# Tuning a minibinder against an actinomycete polyketide cyclase

The target, a polyketide cyclase / dehydrase and lipid transport protein from Actinomycetes, or possibly one domain of it: MPLVVRTISLPVPAARAWDLIGDFAAVDRWMPGIDRLELRGGPPGTPEVERVVHSGGMEFVERLVAVDDAAMRMVYSMPDPPFPIAGHQATLAVTADPGGGCTVSWSARFEADDGVVEAVDEQMGTGAFQVGLDALAKWFDRAGRTS

The starting binder, 94 residues long: SFIGIFIFMFYDKDEGLLIQGFRLEDGSIEVKIKHKGKALKATVRAIDDKTATIKVEDDSIDPKEVKNILLENAENFSKNQKINLKIVLLILSN

Here is the predicted structure of the unmutated complex.
Amino acid sequence: MPLVVRTISLPVPAARAWDLIGDFAAVDRWMPGIDRLELRGGPPGTPEVERVVHSGGMEFVERLVAVDDAAMRMVYSMPDPPFPIAGHQATLAVTADPGGGCTVSWSARFEADDGVVEAVDEQMGTGAFQVGLDALAKWFDRAGRTS
Amino acid sequence: SFIGIFIFMFYDKDEGLLIQGFRLEDGSIEVKIKHKGKALKATVRAIDDKTATIKVEDDSIDPKEVKNILLENAENFSKNQKINLKIVLLILSN
Repeated sequence: MPLVVRTISLPVPAARAWDLIGDFAAVDRWMPGIDRLELRGGPPGTPEVERVVHSGGMEFVERLVAVDDAAMRMVYSMPDPPFPIAGHQATLAVTADPGGGCTVSWSARFEADDGVVEAVDEQMGTGAFQVGLDALAKWFDRAGRTS
Repeated sequence: SFIGIFIFMFYDKDEGLLIQGFRLEDGSIEVKIKHKGKALKATVRAIDDKTATIKVEDDSIDPKEVKNILLENAENFSKNQKINLKIVLLILSN
């Protein structure tokens, strides 16, 4: 089963990172490249609410599966992915590091033909997950102002 | 470098075809095509609603090759992937 993973270290406490990224309904606050965000199917922050992400003429529907604020972890799925994949499930999580910083992990599992796994990793991992994680680093670097 | 949020992906296993689009910081789209074992990379930039430029990274490759692959697959891009209409309109108008 294919797995796409990206991680980043941030120089802030885990709870501070989670305060920004742990709101499923507010991903456009920090994730670059979102032109419009809509919510449907329930109250924000509750499973099975869906966020409809509009970006670059594309539409992505993502459904919240679970959120655990104490563990700083959320799980969501794409019920109708714009990739040649099936069984998609993604996890966004924050873990406290020794010494006071944190690590953010953004990952997904899915089924796909062997011929597209690398391309899906590039599109999803490099094109979305890494871009978003790099934006978080810039967010907290500007707030901290270390040279 | 990428802005993030991929634009599109299309896969046809029977034709050995894989097409990917990535949004760049300047508003253009990087297109990667694998077709029957051959790889092509190009940048597509919309000029207006009906025209765009295609610049292939390998100068020896005719940009028309990229256009033709996109044109042959334009219906699938429009229907199944909700692809940016400017790219589709460029392909159909030329």

The site combines a target helix around E118 to V131, strand residues including M58 and F60, and loops carrying P82, F83, P84 and D113. The binder lays its first strand across this surface, with its second alongside the helix.

All structures and outcomes here are computed, and binding changes reflect how a prediction model rates each interface. Every candidate is compared with the template, the best design so far.

## 1. G4->Y and K82->L

The modelled interface deteriorates sharply. Binder G4 only grazes the target's G127 and V131, and K82 its M58 and E59. The variant cannot be placed confidently, and such faint contacts do not explain why.

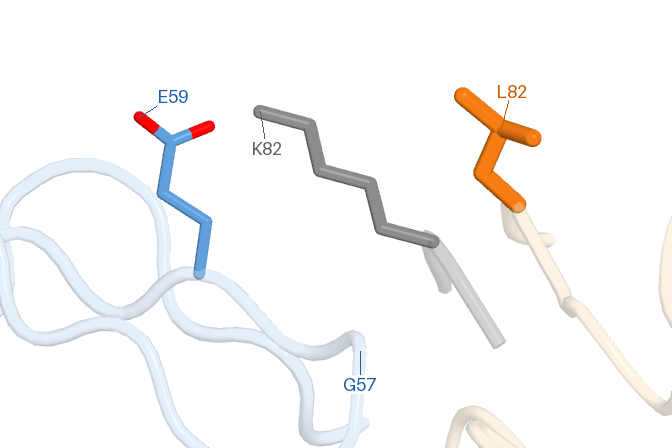
K82->L, overlaid on the earlier pose near target G57 and E59, with the old side chain gray, the new one orange and target residues blue. Throughout, dashed lines are the polar contacts of just the one model drawn; a bond that most other predictions lack is treated as absent in the text.

## 2. F2->E and F22->N

This pair is far inferior by the score. The template rests F2 on target T126 and F22 on E122 and Q123. Replacing both rings with polar groups may remove too much helix packing, though no reliable pose emerges to confirm it.

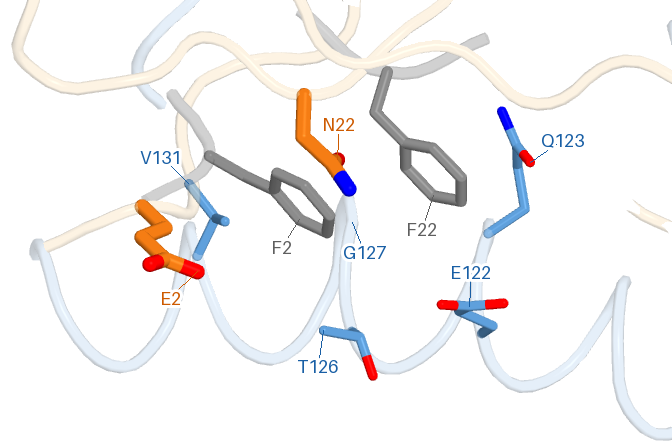
F2->E and F22->N, overlaid on the earlier pose beside target E122, Q123 and T126.

## 3. F6->I and Y11->M

The modelled interface suffers badly. Binder F6 packs against target M58, F83 and Q123, while Y11 lies on P84, D113 and V116 and hydrogen-bonds to D113. The replacements lack both rings and the hydroxyl, plausibly explaining why the pose becomes uncertain.

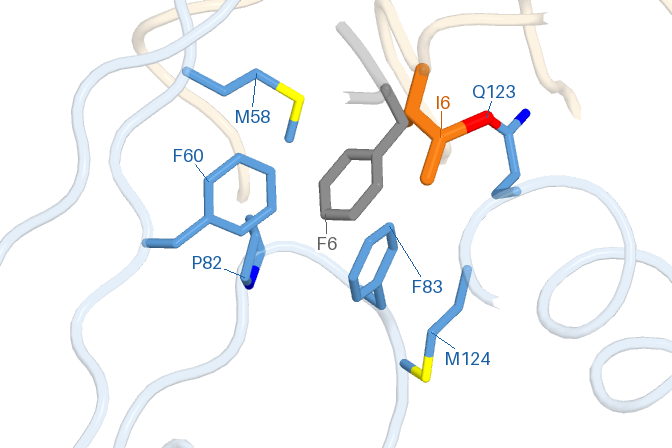
F6->I among target M58, F60, F83 and Q123.

## 4. F6->H and Q81->S

The score holds about level, so the template stays. Histidine keeps the packing on target F83 and Q123 and adds hydrogen bonds to Q123 and the P82 backbone. Serine gives up Q81's faint contacts. Elsewhere, new packing on target M58 may offset lost polar links to A119 and D35.

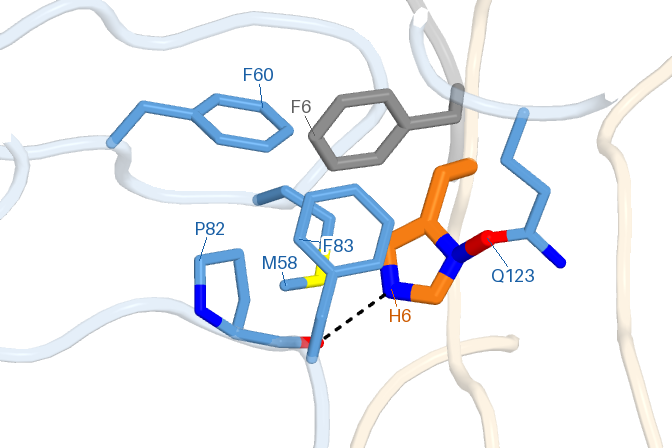
F6->H near target P82, F83 and Q123.

## 5. M9->T and Y11->S

By the score, this candidate is greatly inferior. Binder M9 reaches into a largely hydrophobic patch formed by target F83, P84, A119, V120 and Q123, next to Y11's site. Two short polar side chains probably cannot cover this area, and the model finds no convincing placement.

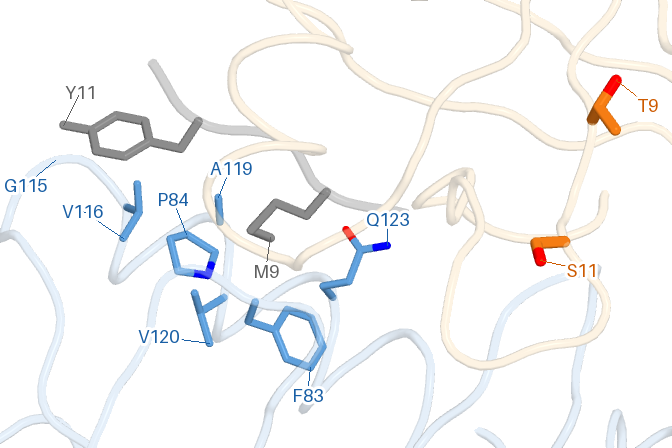
M9->T and Y11->S, overlaid on the earlier pose by target F83, P84, V116 and V120.

## 6. F22->W and Q81->L

The modelled interface is essentially unchanged, and neither change is kept. Tryptophan packs on target E122 but loses F22's contact with Q123, while leucine settles on target P82. Hydrogen bonds appear elsewhere as binder R23 loses its salt bridge to target D35, an apparently even trade.

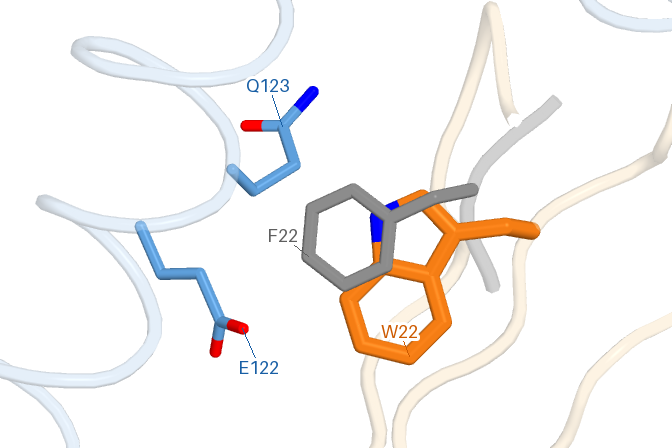
F22->W beside target E122 and Q123.

## 7. I3->Y and F22->S

The modelled interface improves, and this becomes the template. Binder I3 hardly reaches the target, but in a shifted pose tyrosine packs on target M31, G33, I34 and V53. Serine retains only a light touch on Q123. The new packing seems the likelier source of the gain, although the changes are not tested apart.

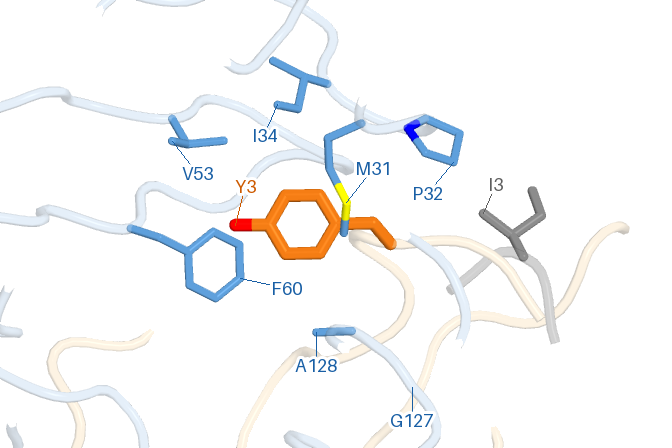
I3->Y near target M31, I34 and V53, with the old binder overlaid on the new pose.

## 8. K34->W and K82->N

A large deterioration follows in the modelled interface. In the new template, binder K82 forms a salt bridge with target D80, and K34 brushes E118. Neither replacement holds a steady contact, and binder F6 slips off target F60. Losing positive charge beside these acids is a plausible cause.

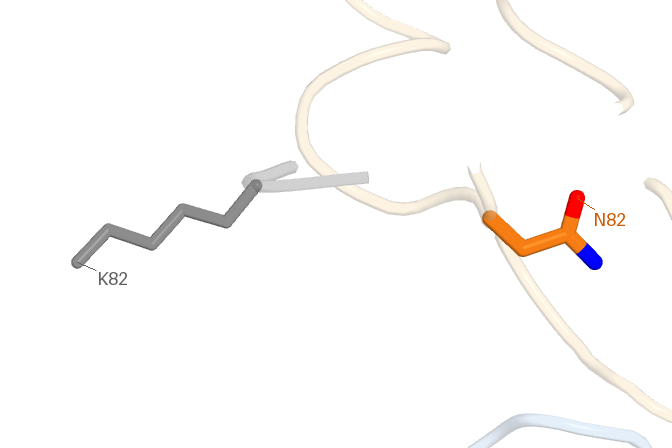
K82->N, with the old binder overlaid on the new pose and no target residue close enough to draw.

## 9. S1->A and F6->W

The result is inferior by the score. Alanine loses S1's slight contact with target V131. Tryptophan keeps target F60 and F83 and gains M58, but lets go of P82 and Q123, suggesting that the larger ring fits this spot less well.

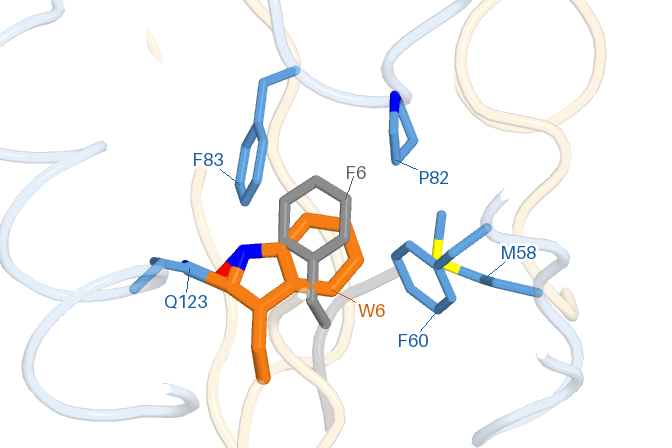
F6->W among target M58, F60, P82, F83 and Q123.

## 10. Y11->R and L18->F

The modelled interface deteriorates severely, leaving no trustworthy pose. Arginine could in principle pair with target D113, but lacks tyrosine's ring for covering P84, G115 and V116. Binder L18 only skims target G115, V116 and A119, and a bulkier phenylalanine might crowd them.

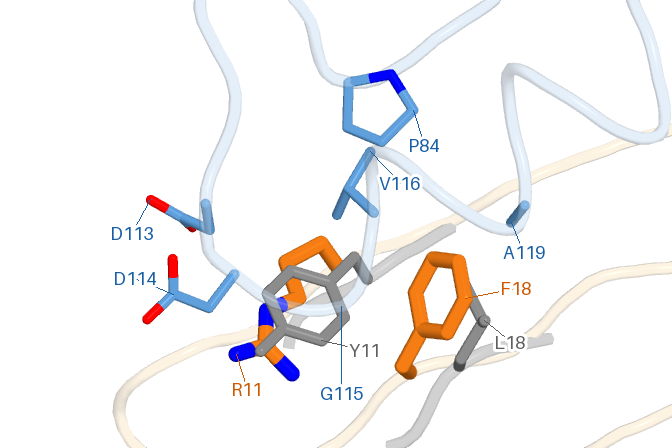
Y11->R and L18->F near target P84, D113, V116 and A119.

## 11. Y11->T and R23->F

Here the score falls steeply, and the placement is uncertain. Threonine has a hydroxyl but is probably too short to reach target D113 as tyrosine does. Phenylalanine cannot reproduce R23's hydrogen bond to the target's G56 backbone. Every candidate lacking Y11 has fared badly, though each carries a second change.

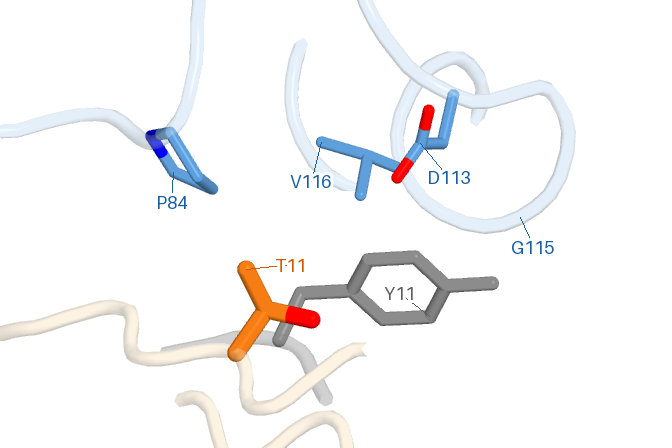
Y11->T facing target P84, D113, G115 and V116.

## 12. I83->F and I87->L

The score barely moves, and the template stands. Binder I83 packs on target M58, whereas phenylalanine merely brushes it. Leucine loses I87's light contacts with target G56 to M58. These contacts from the binder's second helix appear to contribute little.

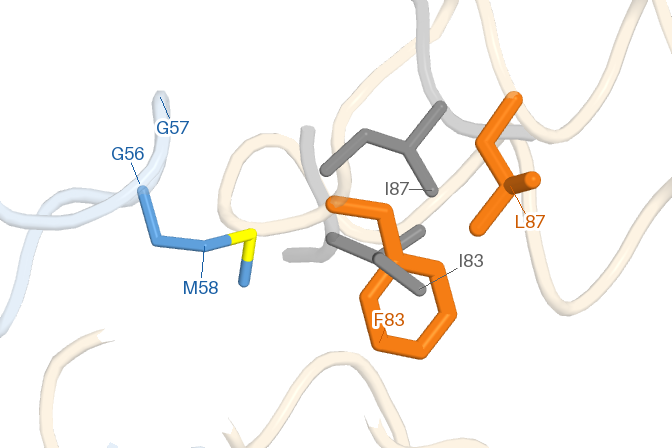
I83->F and I87->L beside target G56, G57 and M58.

## 13. F2->R and F6->Y

The modelled interface deteriorates. Tyrosine preserves F6's packing and adds a hydrogen bond to the target's P82 backbone, while arginine, like F2 in this pose, hardly touches the helix. The cost may lie elsewhere, as binder Y3 loses its packing on target G33 and I34.

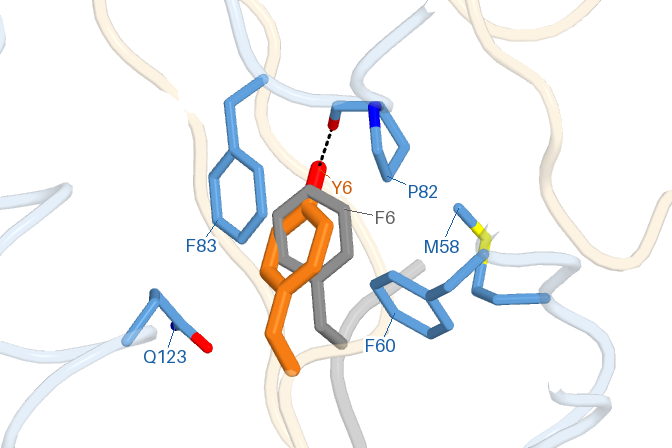
F6->Y among target F60, P82, F83 and Q123.

## 14. L18->A and K82->Q

This candidate proves far inferior by the score. Alanine withdraws from L18's faint contacts around target V116, and neutral glutamine loses K82's salt bridge to target D80. Binder K13's bridge to target D113 also breaks. As in candidate 8, lost charge pairing may outweigh any gains.

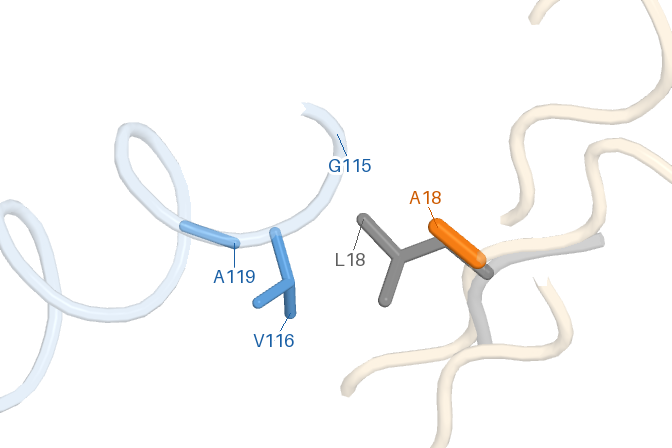
L18->A near target G115, V116 and A119.

## 15. I7->L and N80->Q

The modelled interface improves, and both changes enter the template. Binder N80 has no steady contact, but glutamine, one carbon longer, packs on target M58 and hydrogen-bonds to the E59 backbone. Binder F6 also picks up M58. Leucine loses I7's slight touch there, so glutamine's reach is the more likely explanation.

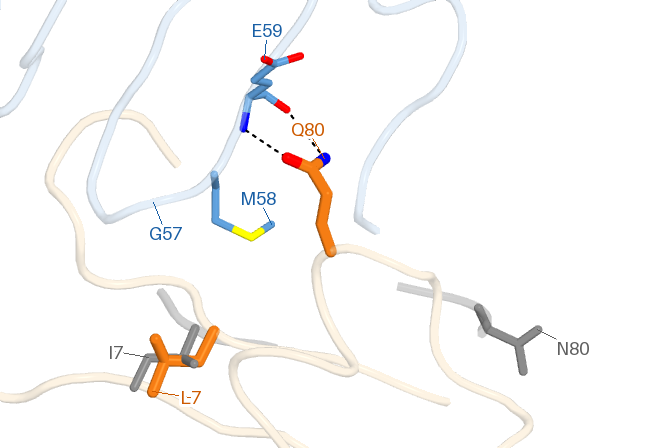
N80->Q and I7->L near target G57, M58 and E59, with the old binder overlaid on the new pose.

## 16. Y3->V and G4->F

The pair is superior by the score and becomes the template. Valine surrenders Y3's packing on target G33, and position 4 loses its backbone hydrogen bond to target S55. But the pose shifts, and F4 lies along the target helix on E122, Q123, T126 and G127, where glycine's lack of a side chain probably leaves room for a ring. Binder S1, M9 and Q81 also gain packing.

Tyrosine at position 4 fared badly in candidate 1, so the benefit may depend on the surrounding sequence or the missing hydroxyl.

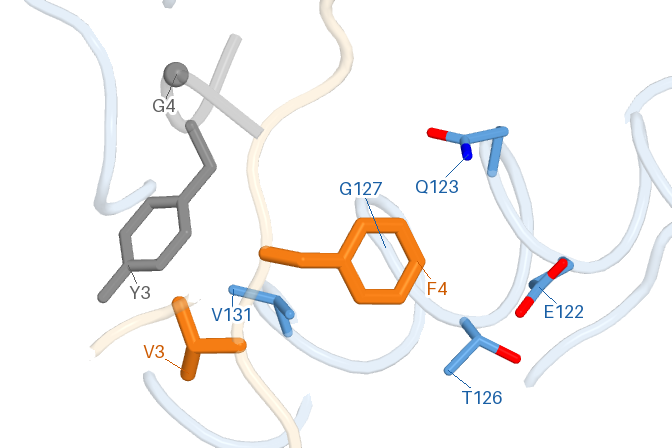
Y3->V and G4->F by target E122, Q123, T126 and G127, with the old binder overlaid on the new pose.

## 17. M9->W and K13->E

The modelled interface deteriorates heavily. Tryptophan touches the same target residues as M9, but glutamate turns K13's salt bridge with target D113 into a close meeting of negative charges. Binder F4 loses target E122 and T126, and K34 loses its bridge to E118. Repulsion is a likely factor, though tryptophan's bulk may contribute.

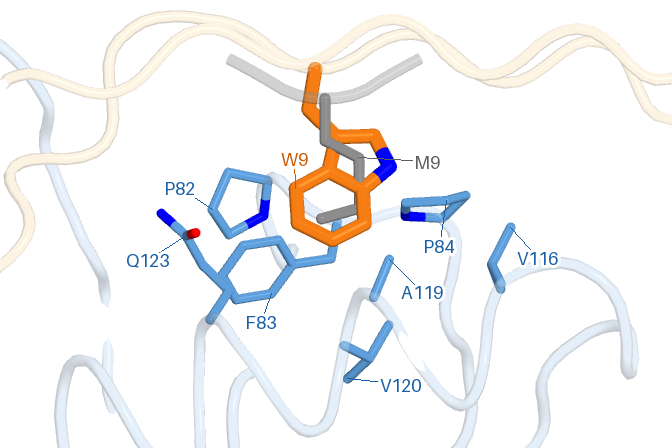
M9->W among target F83, P84, A119, V120 and Q123.

## The resulting design

Candidate 16 is the best overall, with a confidently predicted interface far superior to the start by the score. It carries I3->V, G4->F, I7->L, F22->S and N80->Q.

Its sequence: SFVFIFLFMFYDKDEGLLIQGSRLEDGSIEVKIKHKGKALKATVRAIDDKTATIKVEDDSIDPKEVKNILLENAENFSKQQKINLKIVLLILSN

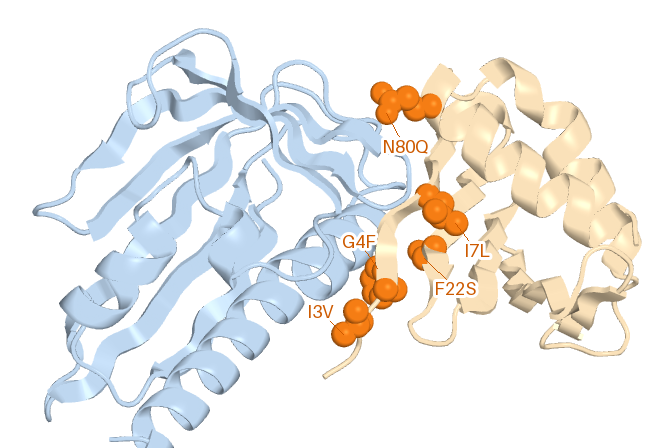
The final complex, with the target pale blue, the binder pale orange and side chains that differ from the start as orange spheres.

## What this target wants

Because changes come in pairs, these preferences are inferences. The predictions favor a row of hydrophobic side chains on the binder's first strand. Phenylalanine at 4 covers the target helix, and another at 6 sits among target M58, F60 and F83, where histidine also appears tolerated. Methionine at 9 fills the patch around target P84 and V120, and tyrosine at 11 combines packing with a hydrogen bond to D113.

Around that row, they favor lysines at binder 13, 32 and 34, facing target D113, E122 and E118. Lysine at 82 also seems worth keeping, although its bridge to target D80 is seen only in earlier templates. Glutamine at 80 reaches the target's E59 backbone, and a small serine suffices at 22.

The predictions argue against replacing binder Y11, shortening M9, enlarging F6 or placing an acid beside target D113.